A two-helix minibinder on the reverse transcriptase zinc-binding domain-containing protein of Artemisia annua

The target is the reverse transcriptase zinc-binding domain-containing protein from Artemisia annua, and the chain shown may be only one domain of it. The binder is a minibinder of 72 residues.

Target sequence: MRWGIQSVNRCYLCYNKAEDLDHLLFQCQFATEIWGKIKSLAEISGQGNNCNETINDMVNAGNGNNIMSVVRRLLLAAFVYNIWKERNGRIFRDVARSCEDVFKGMVETVKTRLMNLTVKDSVVVRRMERTGLLASGYQ

Starting binder sequence: DPSEEIKKYMKKIKKIKKSIGKIFESLMHMQDDADDGDDGAKSIFEAFKEFLKLMEELMKLQAELEELIKSS

This is the structural model for those sequences.
């Protein structure tokens, strides 16, 4: 048996700890900078630092059919997917993006999805226009 | 044969990557049909948990493949 095999994959976003899903998404310095911006944008106040706790924070912030709950769920899905894509880009393509570029990209994905949803549902369009959610929530 | 086992891992990883992409697209579109509130929203979080589960499985397979390559 050969010694010296380094089987521990360090997180490719921060290089500070061994990689697992809870770290990658909600404990990593790179990911938590982005998630912090999303929590501010979507008015999520919890302090969860793993997948289960973060899902609970989402439920506690609001979990219905109102536009804000929809935005929160879309942002969470986009966040998870885009952090995963950034990790893969760094590992397999040696291409890295900044926190700001990743954040901007996921916000644009959610904006595009909300516009498409708006076109398909006139009730949702009226709610979004009255709330001003997209214009006021992204500053 | 390490080459054959590497090919098996790469095939499985490719399949799971496609499944992750499909679930992501499904999650982005599930809001279209949410008209009852609580039941629809609960179903979305169950789908989200499955999304996370597949990502975790993929991370594990990628780590095992990397170890196989280093040791071959």
């Amino acid at each position: 048996m050969r010694w010296g095999i380094q089987s521990v994959n360090r997180c490719y976003l921060c290089y500070n700890k061994a990689e697992d899903l809870d770290h990658l998404l909600f404990q990593c310095q790179f990911a938590t900078e982005i998630w912090g911006k999303i929590k501010s944008l979507a008015e999520i106040s919890g302090q969860g630092n793993n997948c289960n706790e973060t899902i609970n924070d989402m439920v506690n912030a609001g979990n219905g059919n109102n536009i804000m709950s929809v935005v929160r769920r879309l942002l969470l899905a986009a966040f998870v997917y885009n952090i995963w894509k950034e990790r893969n880009g760094r590992i397999f393509r040696d291409v890295a993006r900044s926190c700001e570029d990743v954040f901007k990209g996921m916000v644009e994905t959610v904006k595009t999805r909300l516009m498409n949803l708006t076109v398909k549902d006139s009730v949702v369009v009226r709610r979004m226009e009255r709330t001003g959610l997209l214009a006021s929530g992204y500053q | 044969d390490p080459s054959e086992e590497i090919k098996k891992y790469m095939k499985k990883i490719k399949k799971i990557k496609k499944s992750i992409g499909k679930i992501f697209e499904s999650l982005m579109h599930m809001q279209d049909d949410a008209d009852d509130g609580d039941d629809g929203a609960k179903s979305i979080f169950e789908a989200f948990k499955e999304f996370l589960k597949l990502m975790e499985e993929l991370m594990k397979l990628q780590a095992e493949l990397e170890e196989l390559i280093k040791s071959s």

All structures here are computed models, and every change in binding is a prediction, not a measurement. The site is a largely helical surface of the target. Its apolar part includes Leu21, Ile55, Leu74, Leu76, Ala77, Ala78, Val80, Tyr81 and Trp84, and it is edged by polar and charged residues such as Asn56, Asn66, Arg73, Arg87 and Arg113. The binder lays two helices over it. In the starting design, helix 1 places Ile20, Phe24, Leu27 and Met28 against the target's Leu74 to Tyr81 stretch, while helix 2 places Phe45, Phe48, Phe51, Leu52, Met55 and Met59 between the target's Ile55 and Trp84. The starting design is the first incumbent, and each variant is built on the incumbent of its moment.

The first variant combines Met28 to Leu with Glu56 to Lys. On helix 1, Met28 packs against the target's Leu74 and Arg113 and makes a backbone hydrogen bond to Arg113; on helix 2, Glu56 only grazes the target's Leu21. Benchmarked against the incumbent, the variant is predicted to rank far lower for binding, so the starting design is kept. The model gives no reliable placement for either new side chain, so the contacts cannot explain the result.

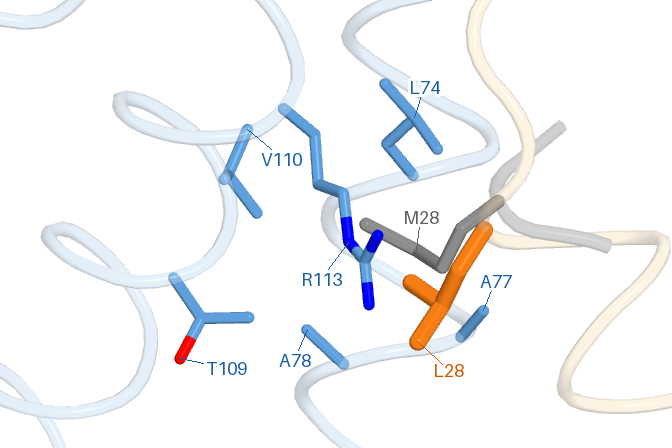
Close-up of Met28 to Leu, with the old side chain in gray, the new one in orange and the target's Leu74, Ala77, Ala78, Thr109, Val110 and Arg113 in blue. In every panel, a dashed line is a polar contact in that particular model; the text follows the consensus of the predictions, so the two can differ.

The next variant carries Met55 to Gln and Glu67 to Arg, both on helix 2. Met55 packs against the target's Val80, Tyr81 and Trp84, whereas Glu67 has no steady contact. The pair is best thought of as a predicted downgrade to binding, and the incumbent stands. Neither new residue is placed with confidence. A plausible reason is that glutamine brings a polar amide to a largely apolar patch, though the arginine may also contribute.

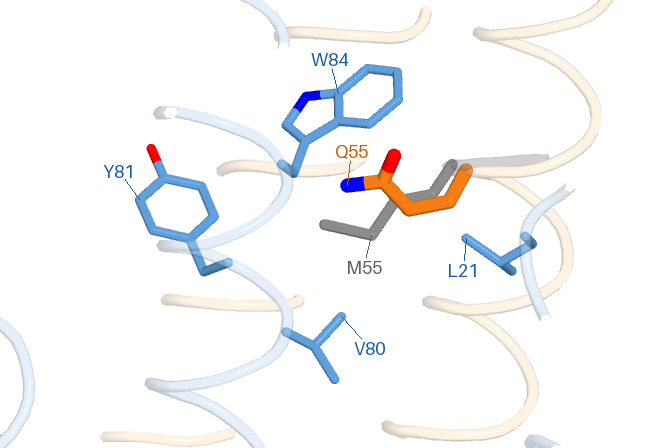
Close-up of Met55 to Gln, laid onto the earlier design's pose, with the target's Leu21, Val80, Tyr81 and Trp84 drawn.

Gln31 to Met and Ile44 to Pro come next. Gln31, in the loop between the helices, packs against the target's Val70 and Leu74 and hydrogen-bonds to Arg73; Ile44, on helix 2, packs against the same arginine. The target is predicted to associate less readily with this variant than with the incumbent, which is retained. The new contacts are unresolved. Proline interrupts the backbone hydrogen bonding of a helix, which may be part of the cause.

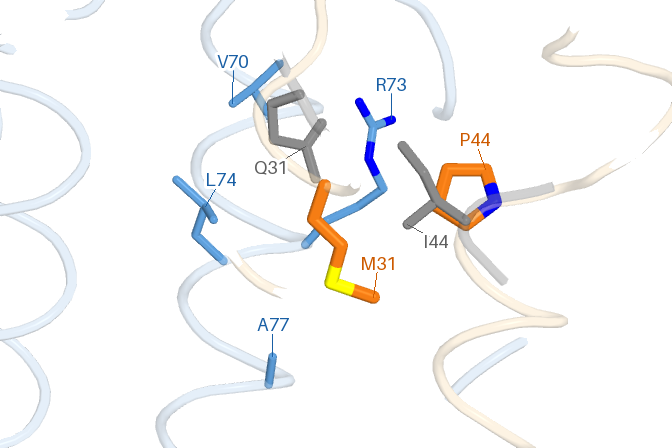
Close-up of Gln31 to Met and Ile44 to Pro, with the target's Val70, Arg73, Leu74 and Ala77 drawn.

Lys17 to Glu on helix 1 is then paired with Ala41 to Leu on helix 2. Lys17 has no steady contact, and Ala41 packs against the target's Asn63. In this variant, recognition of the target is predicted to be much improved over the incumbent, and both mutations are carried forward. Glu17 now hydrogen-bonds to the target's Trp84 and Asn88, Leu41 packs on Gly64, and Met55 gains Leu21, although Ile44 and Phe45 lose their packing on Arg73. The new polar contacts of Glu17 probably help, but the two mutations are not separated.

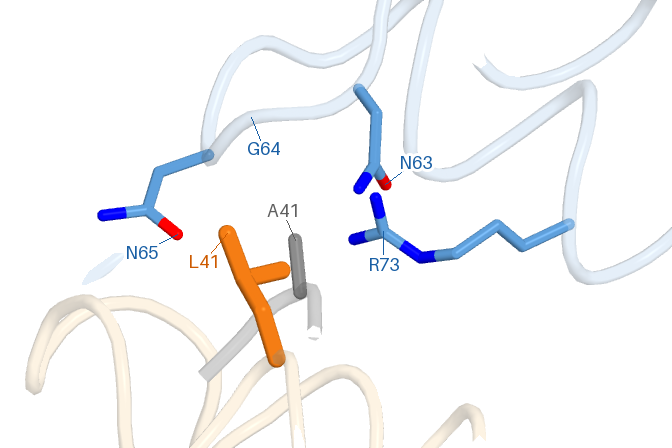
Close-up of Ala41 to Leu, with the target's Asn63, Gly64, Asn65 and Arg73 drawn.

Four mutations follow together: Ile20 to Ala, Phe24 to Met and Met28 to Leu on helix 1, and Lys70 to Leu near the end of helix 2. Ile20 packs on the target's Tyr81 and Trp84, Phe24 on Ala77, Ala78 and Tyr81, and Met28 on Leu74, Val110 and Arg113; Lys70 touches nothing steadily. Relative to the incumbent, the set seems, by prediction, to strongly disfavor complex formation, and it is dropped. Ala20 loses its contacts, Met24 loses Ala78, and Leu28 moves to Ala77, Ala78 and Thr109 while keeping its backbone bond to Arg113. Leu70 makes only slight contact with Val8. The small alanine probably leaves part of the surface uncovered, but no single mutation can be blamed.

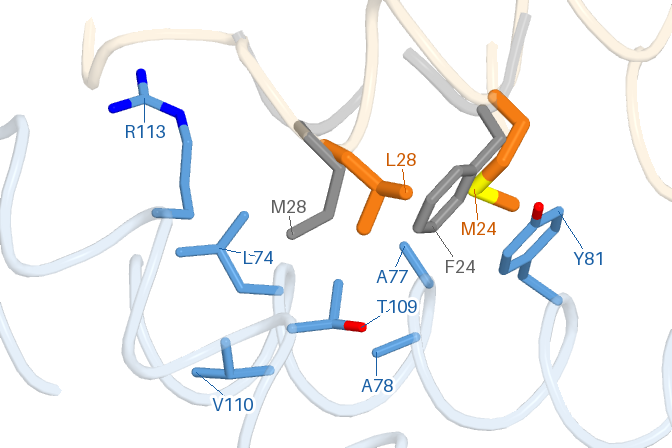
Close-up of Met28 to Leu and Phe24 to Met, with the target's Leu74, Ala77, Ala78, Tyr81, Thr109, Val110 and Arg113 drawn.

Another set of four joins Glu17 to Gln, Leu41 to Asp, Met55 to Phe and Ile69 to Glu. Glu17 hydrogen-bonds to the target's Trp84 and Asn88, Leu41 packs on Gly64, and Met55 packs on Leu21, Val80 and Trp84; Ile69 has no steady contact. Benchmarked against the incumbent, this variant is predicted to rank far lower, and the incumbent remains. None of the four new side chains is confidently placed, so the contacts leave the cause open.

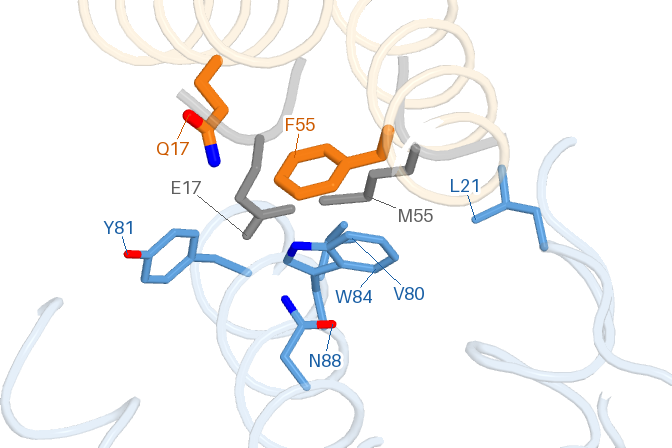
Close-up of Met55 to Phe and Glu17 to Gln, with the target's Leu21, Val80, Tyr81, Trp84 and Asn88 drawn.

Met28 to Leu returns, now with only Ile69 to Leu beside it. Met28 still packs on the target's Leu74, Val110 and Arg113, and Ile69 still touches nothing steadily. This pair is again best thought of as a downgrade in predicted binding, and it is set aside. Leu28 keeps the backbone bond to Arg113 but packs only on Thr109, while Leu69 stays out of contact. The loss therefore probably lies at position 28, where leucine covers less of the target than methionine does.

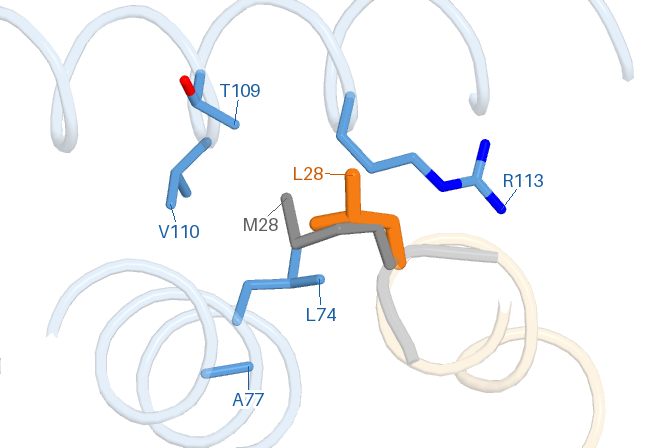
Close-up of Met28 to Leu, with the target's Leu74, Ala77, Thr109, Val110 and Arg113 drawn.

Phe48 to Gln and Ala63 to Asn both fall on helix 2. Phe48 packs on the target's Ile55, Leu76 and Val80, and Ala63 lightly touches Asn9. The target is predicted to associate far less readily with this variant than with the incumbent, which is unchanged. Gln48 has only faint contact with Arg73 and Leu76, and Asn63 only faint contact with Glu19 and Arg87. A polar amide is likely a poor replacement for an aromatic ring on this apolar patch.

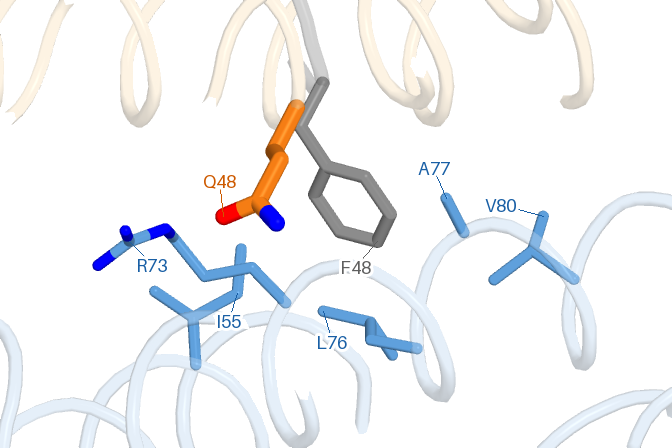
Close-up of Phe48 to Gln, with the target's Ile55, Arg73, Leu76, Ala77 and Val80 drawn.

Helix 2 is altered again by Phe45 to Lys and Glu66 to Phe. Phe45 packs on the target's Ile55, Val59 and Asn63, and Glu66 hydrogen-bonds to Tyr12. In this variant, recognition of the target is predicted to be improved over the incumbent, and both mutations are kept. The pose shifts. Lys45 still packs on Ile55 and Val59 and adds a hydrogen bond to Asn56, while Phe66 packs on Val8. Elsewhere, Leu27 gains a backbone hydrogen bond to Arg73. Lysine's long hydrocarbon chain and charged end may suit this mixed surface, although Phe66 could matter as much.

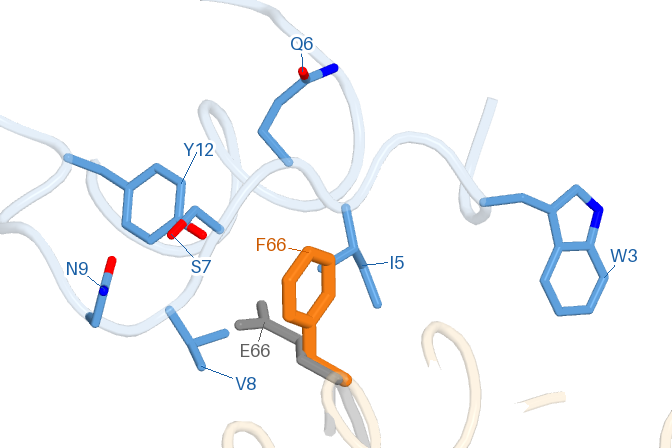
Close-up of Glu66 to Phe, with the target's Trp3, Ile5, Gln6, Ser7, Val8, Asn9 and Tyr12 drawn.

Pro2 to Leu and Ser3 to Glu, at the start of helix 1, are joined by Met55 to Ile and Leu58 to Asp on helix 2. The first two positions have no steady contact; Met55 packs on the target's Leu21, Val80, Tyr81 and Trp84, and Leu58 on Trp84. Relative to the incumbent, the set seems, by prediction, to favor complex formation, and all four mutations are carried forward. Ile55 keeps only Leu21 and Trp84, while Asp58 keeps its packing on Trp84 and adds a hydrogen bond to it. That added polar contact may contribute, but the four are not tested apart, and residues 2 and 3 still touch nothing steadily.

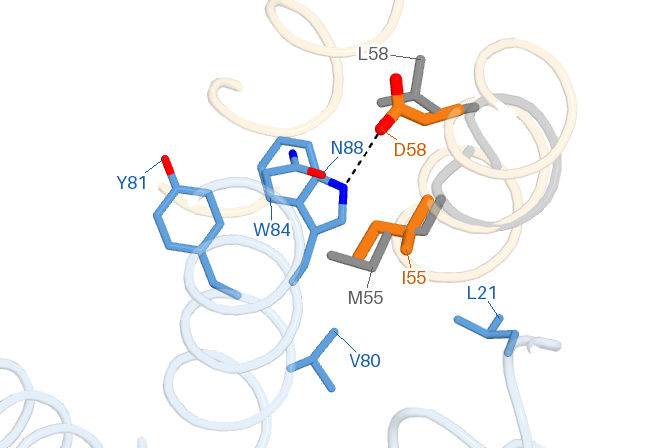
Close-up of Met55 to Ile and Leu58 to Asp, with the target's Leu21, Val80, Tyr81, Trp84 and Asn88 drawn.

Phe48 to Ile is next combined with Asp58 to Gly. In the shifted pose, Phe48 packs on the target's Ile55, Met58, Arg73, Leu76 and Ala77, and Asp58 both packs on and hydrogen-bonds to Trp84. Benchmarked against the incumbent, the variant is predicted to rank far lower, and it is not adopted. Ile48 loses Arg73 and Ala77, and Gly58 has no steady contact. Both positions lose side-chain bulk, which probably weakens the packing, but their shares cannot be divided.

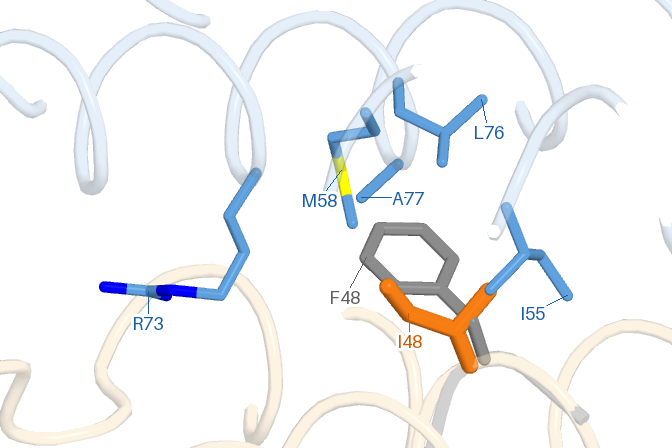
Close-up of Phe48 to Ile, with the target's Ile55, Met58, Arg73, Leu76 and Ala77 drawn.

Phe24 to Met and Phe48 to Leu replace one aromatic residue on each helix. Phe24 packs on the target's Ala77, Ala78 and Tyr81; Phe48 has the five contacts just described. The pair is best thought of as a predicted downgrade to binding, and the incumbent stays. Met24 keeps all three of its contacts, but Leu48 loses Arg73 and Ala77, and Leu27 and Met30 no longer pack on Arg73. The smaller side chain at 48 is the likelier weakness.

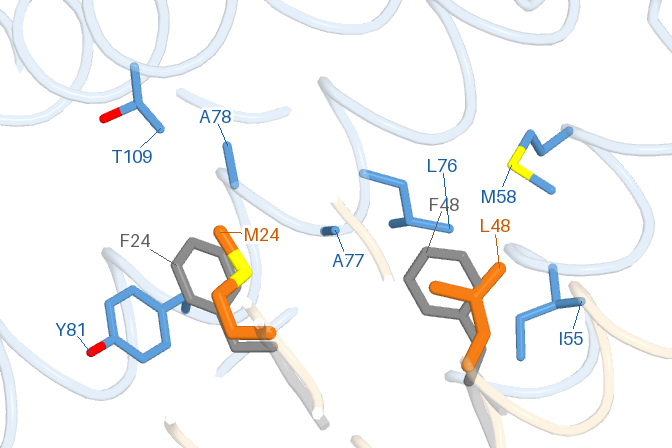
Close-up of Phe48 to Leu and Phe24 to Met, with the target's Ile55, Met58, Leu76, Ala77, Ala78, Tyr81 and Thr109 drawn.

Asp36 to Gln, in the loop, is paired with Lys49 to Phe on helix 2. Asp36 hydrogen-bonds to the target's Asn66, and Lys49 lightly touches Asn52 and Ile55. The target is predicted to associate about as readily with this variant as with the incumbent, which is kept. Gln36 packs on Asn66 without the hydrogen bond, and Phe49 packs more firmly on Asn52 and Ile55. A small loss may offset a small gain.

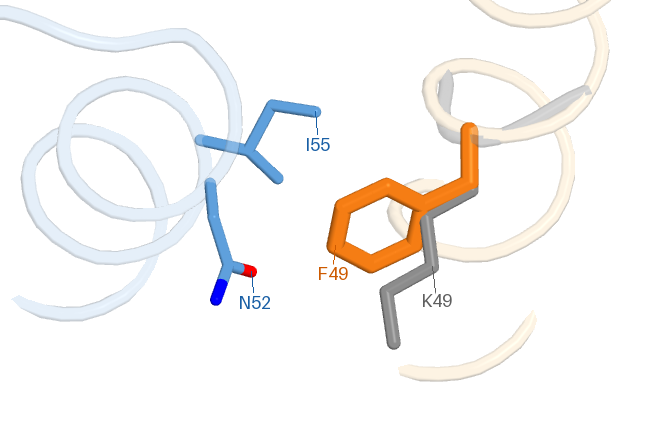
Close-up of Lys49 to Phe, with the target's Asn52 and Ile55 drawn.

Asp36 to Gln recurs with Gly21 to Pro on helix 1. Asp36 bonds to the target's Asn66 as before, and Gly21 grazes Tyr81. In this variant, recognition of the target is predicted to be about equal to that of the incumbent, which is not replaced. Pro21 packs on Tyr81, whereas Gln36 has no steady contact. The bond to Asn66 may therefore contribute little.

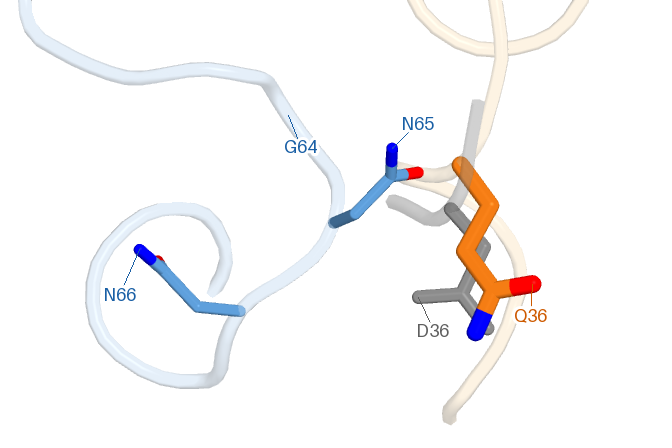
Close-up of Asp36 to Gln, with the target's Gly64, Asn65 and Asn66 drawn.

The same Asp36 to Gln is then accompanied by Ile69 to Leu. Asp36 has its hydrogen bond to the target's Asn66, and Ile69 has no steady contact. Relative to the incumbent, the pair seems, by prediction, to leave complex formation nearly unaffected, and the incumbent holds. Gln36 packs on Asn66, and Leu69 remains out of contact, as expected when one apolar residue replaces another away from the interface.

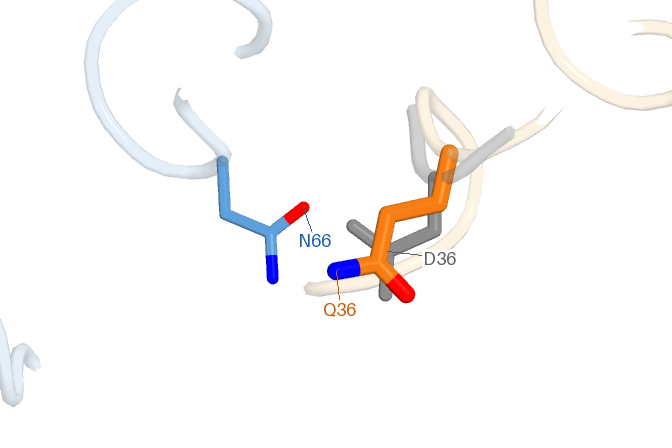
Close-up of Asp36 to Gln, with the target's Asn66 drawn.

Phe51 to Met and Glu56 to Arg sit on helix 2. Phe51 packs on the target's Val80 and Tyr81, and Glu56 on Leu21. Benchmarked against the incumbent, the variant is predicted to rank about equally, and it is not carried forward. Met51 keeps Val80 but loses Tyr81; Arg56 keeps Leu21 and forms a salt bridge with Asp22. The new charge pairing may compensate for the lost aromatic contact.

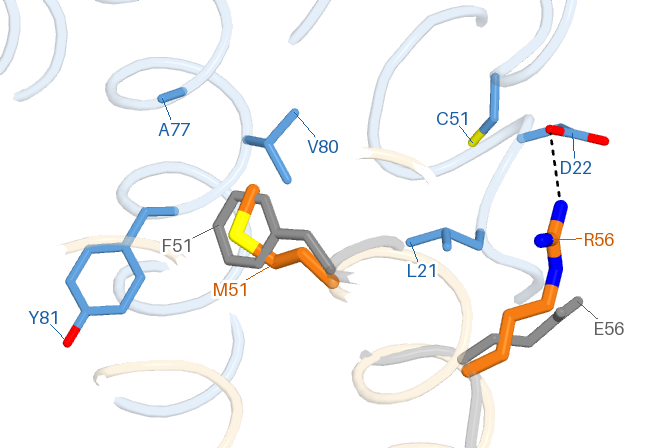
Close-up of Phe51 to Met and Glu56 to Arg, with the target's Leu21, Asp22, Cys51, Ala77, Val80 and Tyr81 drawn.

Ile20 to Thr and Asp36 to His are taken together. Ile20 packs on the target's Tyr81 and Trp84, and Asp36 hydrogen-bonds to Asn66. The pair is best thought of as a nearly neutral edit for predicted binding, and the incumbent stays. Thr20 keeps Trp84 but loses Tyr81, and His36 packs on Asn66. Threonine probably retains enough bulk to hold part of the old contact.

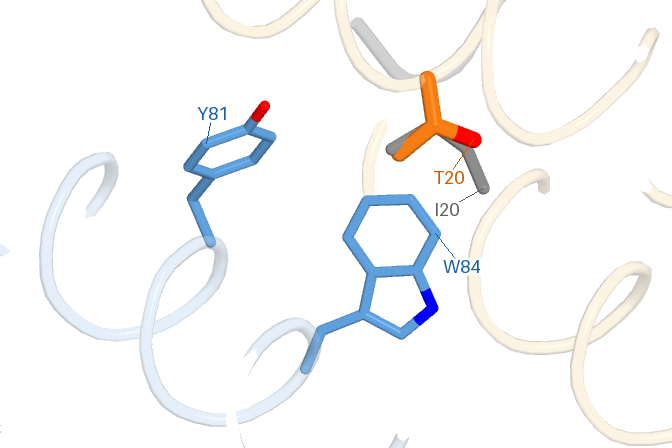
Close-up of Ile20 to Thr, with the target's Tyr81 and Trp84 drawn.

Ile20 to Trp, Met28 to Tyr, Gln31 to Ala and Ile44 to Glu are made at once. Ile20 packs on the target's Tyr81 and Trp84, Met28 on Leu74, Thr109 and Arg113, and Ile44 on Arg73, which Gln31 only grazes. The target is predicted to associate less readily with this variant than with the incumbent, which is retained. Trp20 keeps both contacts, Tyr28 loses Thr109, Ala31 packs on Val70 and Leu117, and Glu44 gains a salt bridge with Arg73. Meanwhile Glu17, Phe24 and His29 each lose a contact. The larger aromatic residues may crowd their neighbors, but the contacts do not settle the matter.

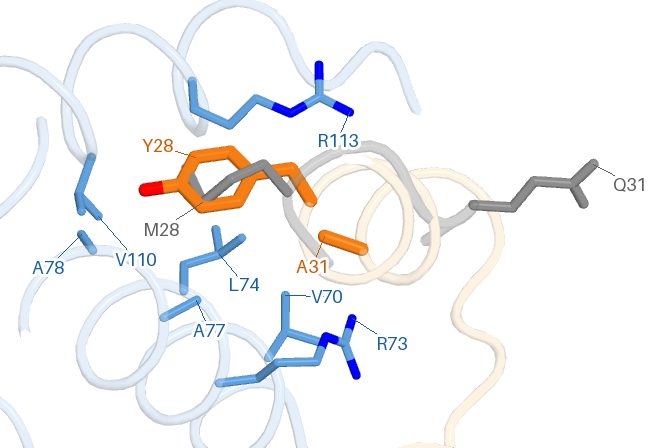
Close-up of Met28 to Tyr and Gln31 to Ala, with the target's Val70, Arg73, Leu74, Ala77, Ala78, Val110 and Arg113 drawn.

The overall best design is thus the incumbent that carries Pro2 to Leu, Ser3 to Glu, Lys17 to Glu, Ala41 to Leu, Phe45 to Lys, Met55 to Ile, Leu58 to Asp and Glu66 to Phe. It is predicted to bind far better than the starting design.

Final binder sequence: DLEEEIKKYMKKIKKIEKSIGKIFESLMHMQDDADDGDDGLKSIKEAFKEFLKLIEEDMKLQAELFELIKSS

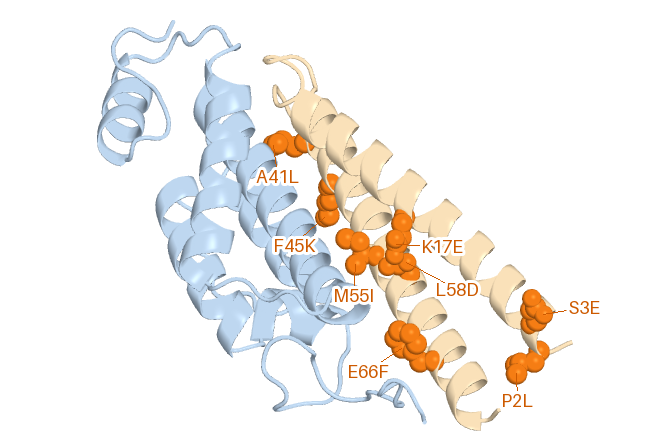
The whole final complex, with the target in pale blue, the binder in pale orange and the side chains that differ from the start shown as orange spheres.

Taken together, the predictions favor a binder that covers the target's apolar surface with well-fitted side chains and places polar groups at its edges. Position 48 most consistently calls for a large aromatic residue: glutamine, isoleucine and leucine there all appear in lower-ranked variants, though never alone. Position 28 favors methionine, which reaches Leu74 and the Arg113 region; leucine accompanies a loss each time, most tellingly beside a mutation that makes no contact. Phe24 is worth keeping against Ala77, Ala78 and Tyr81, with less certainty. At position 20, threonine is tolerated, whereas alanine loses contact within a much poorer set.

Around these, the predictions favor Glu17 and Asp58 near Trp84, and Lys45 where Ile55 and Val59 lie beside Asn56, although each arrived with other mutations. Position 55 yields no simple rule: isoleucine belongs to a favorable set, glutamine and phenylalanine to unfavorable ones. Position 36 is permissive, and changes at 21, 49, 51 and 69 seem to matter little in the final background. What the predictions advise against is shrinking or polarizing the side chain at 48, trading Met28 for leucine, and placing proline within helix 2, the last on the evidence of a single paired variant.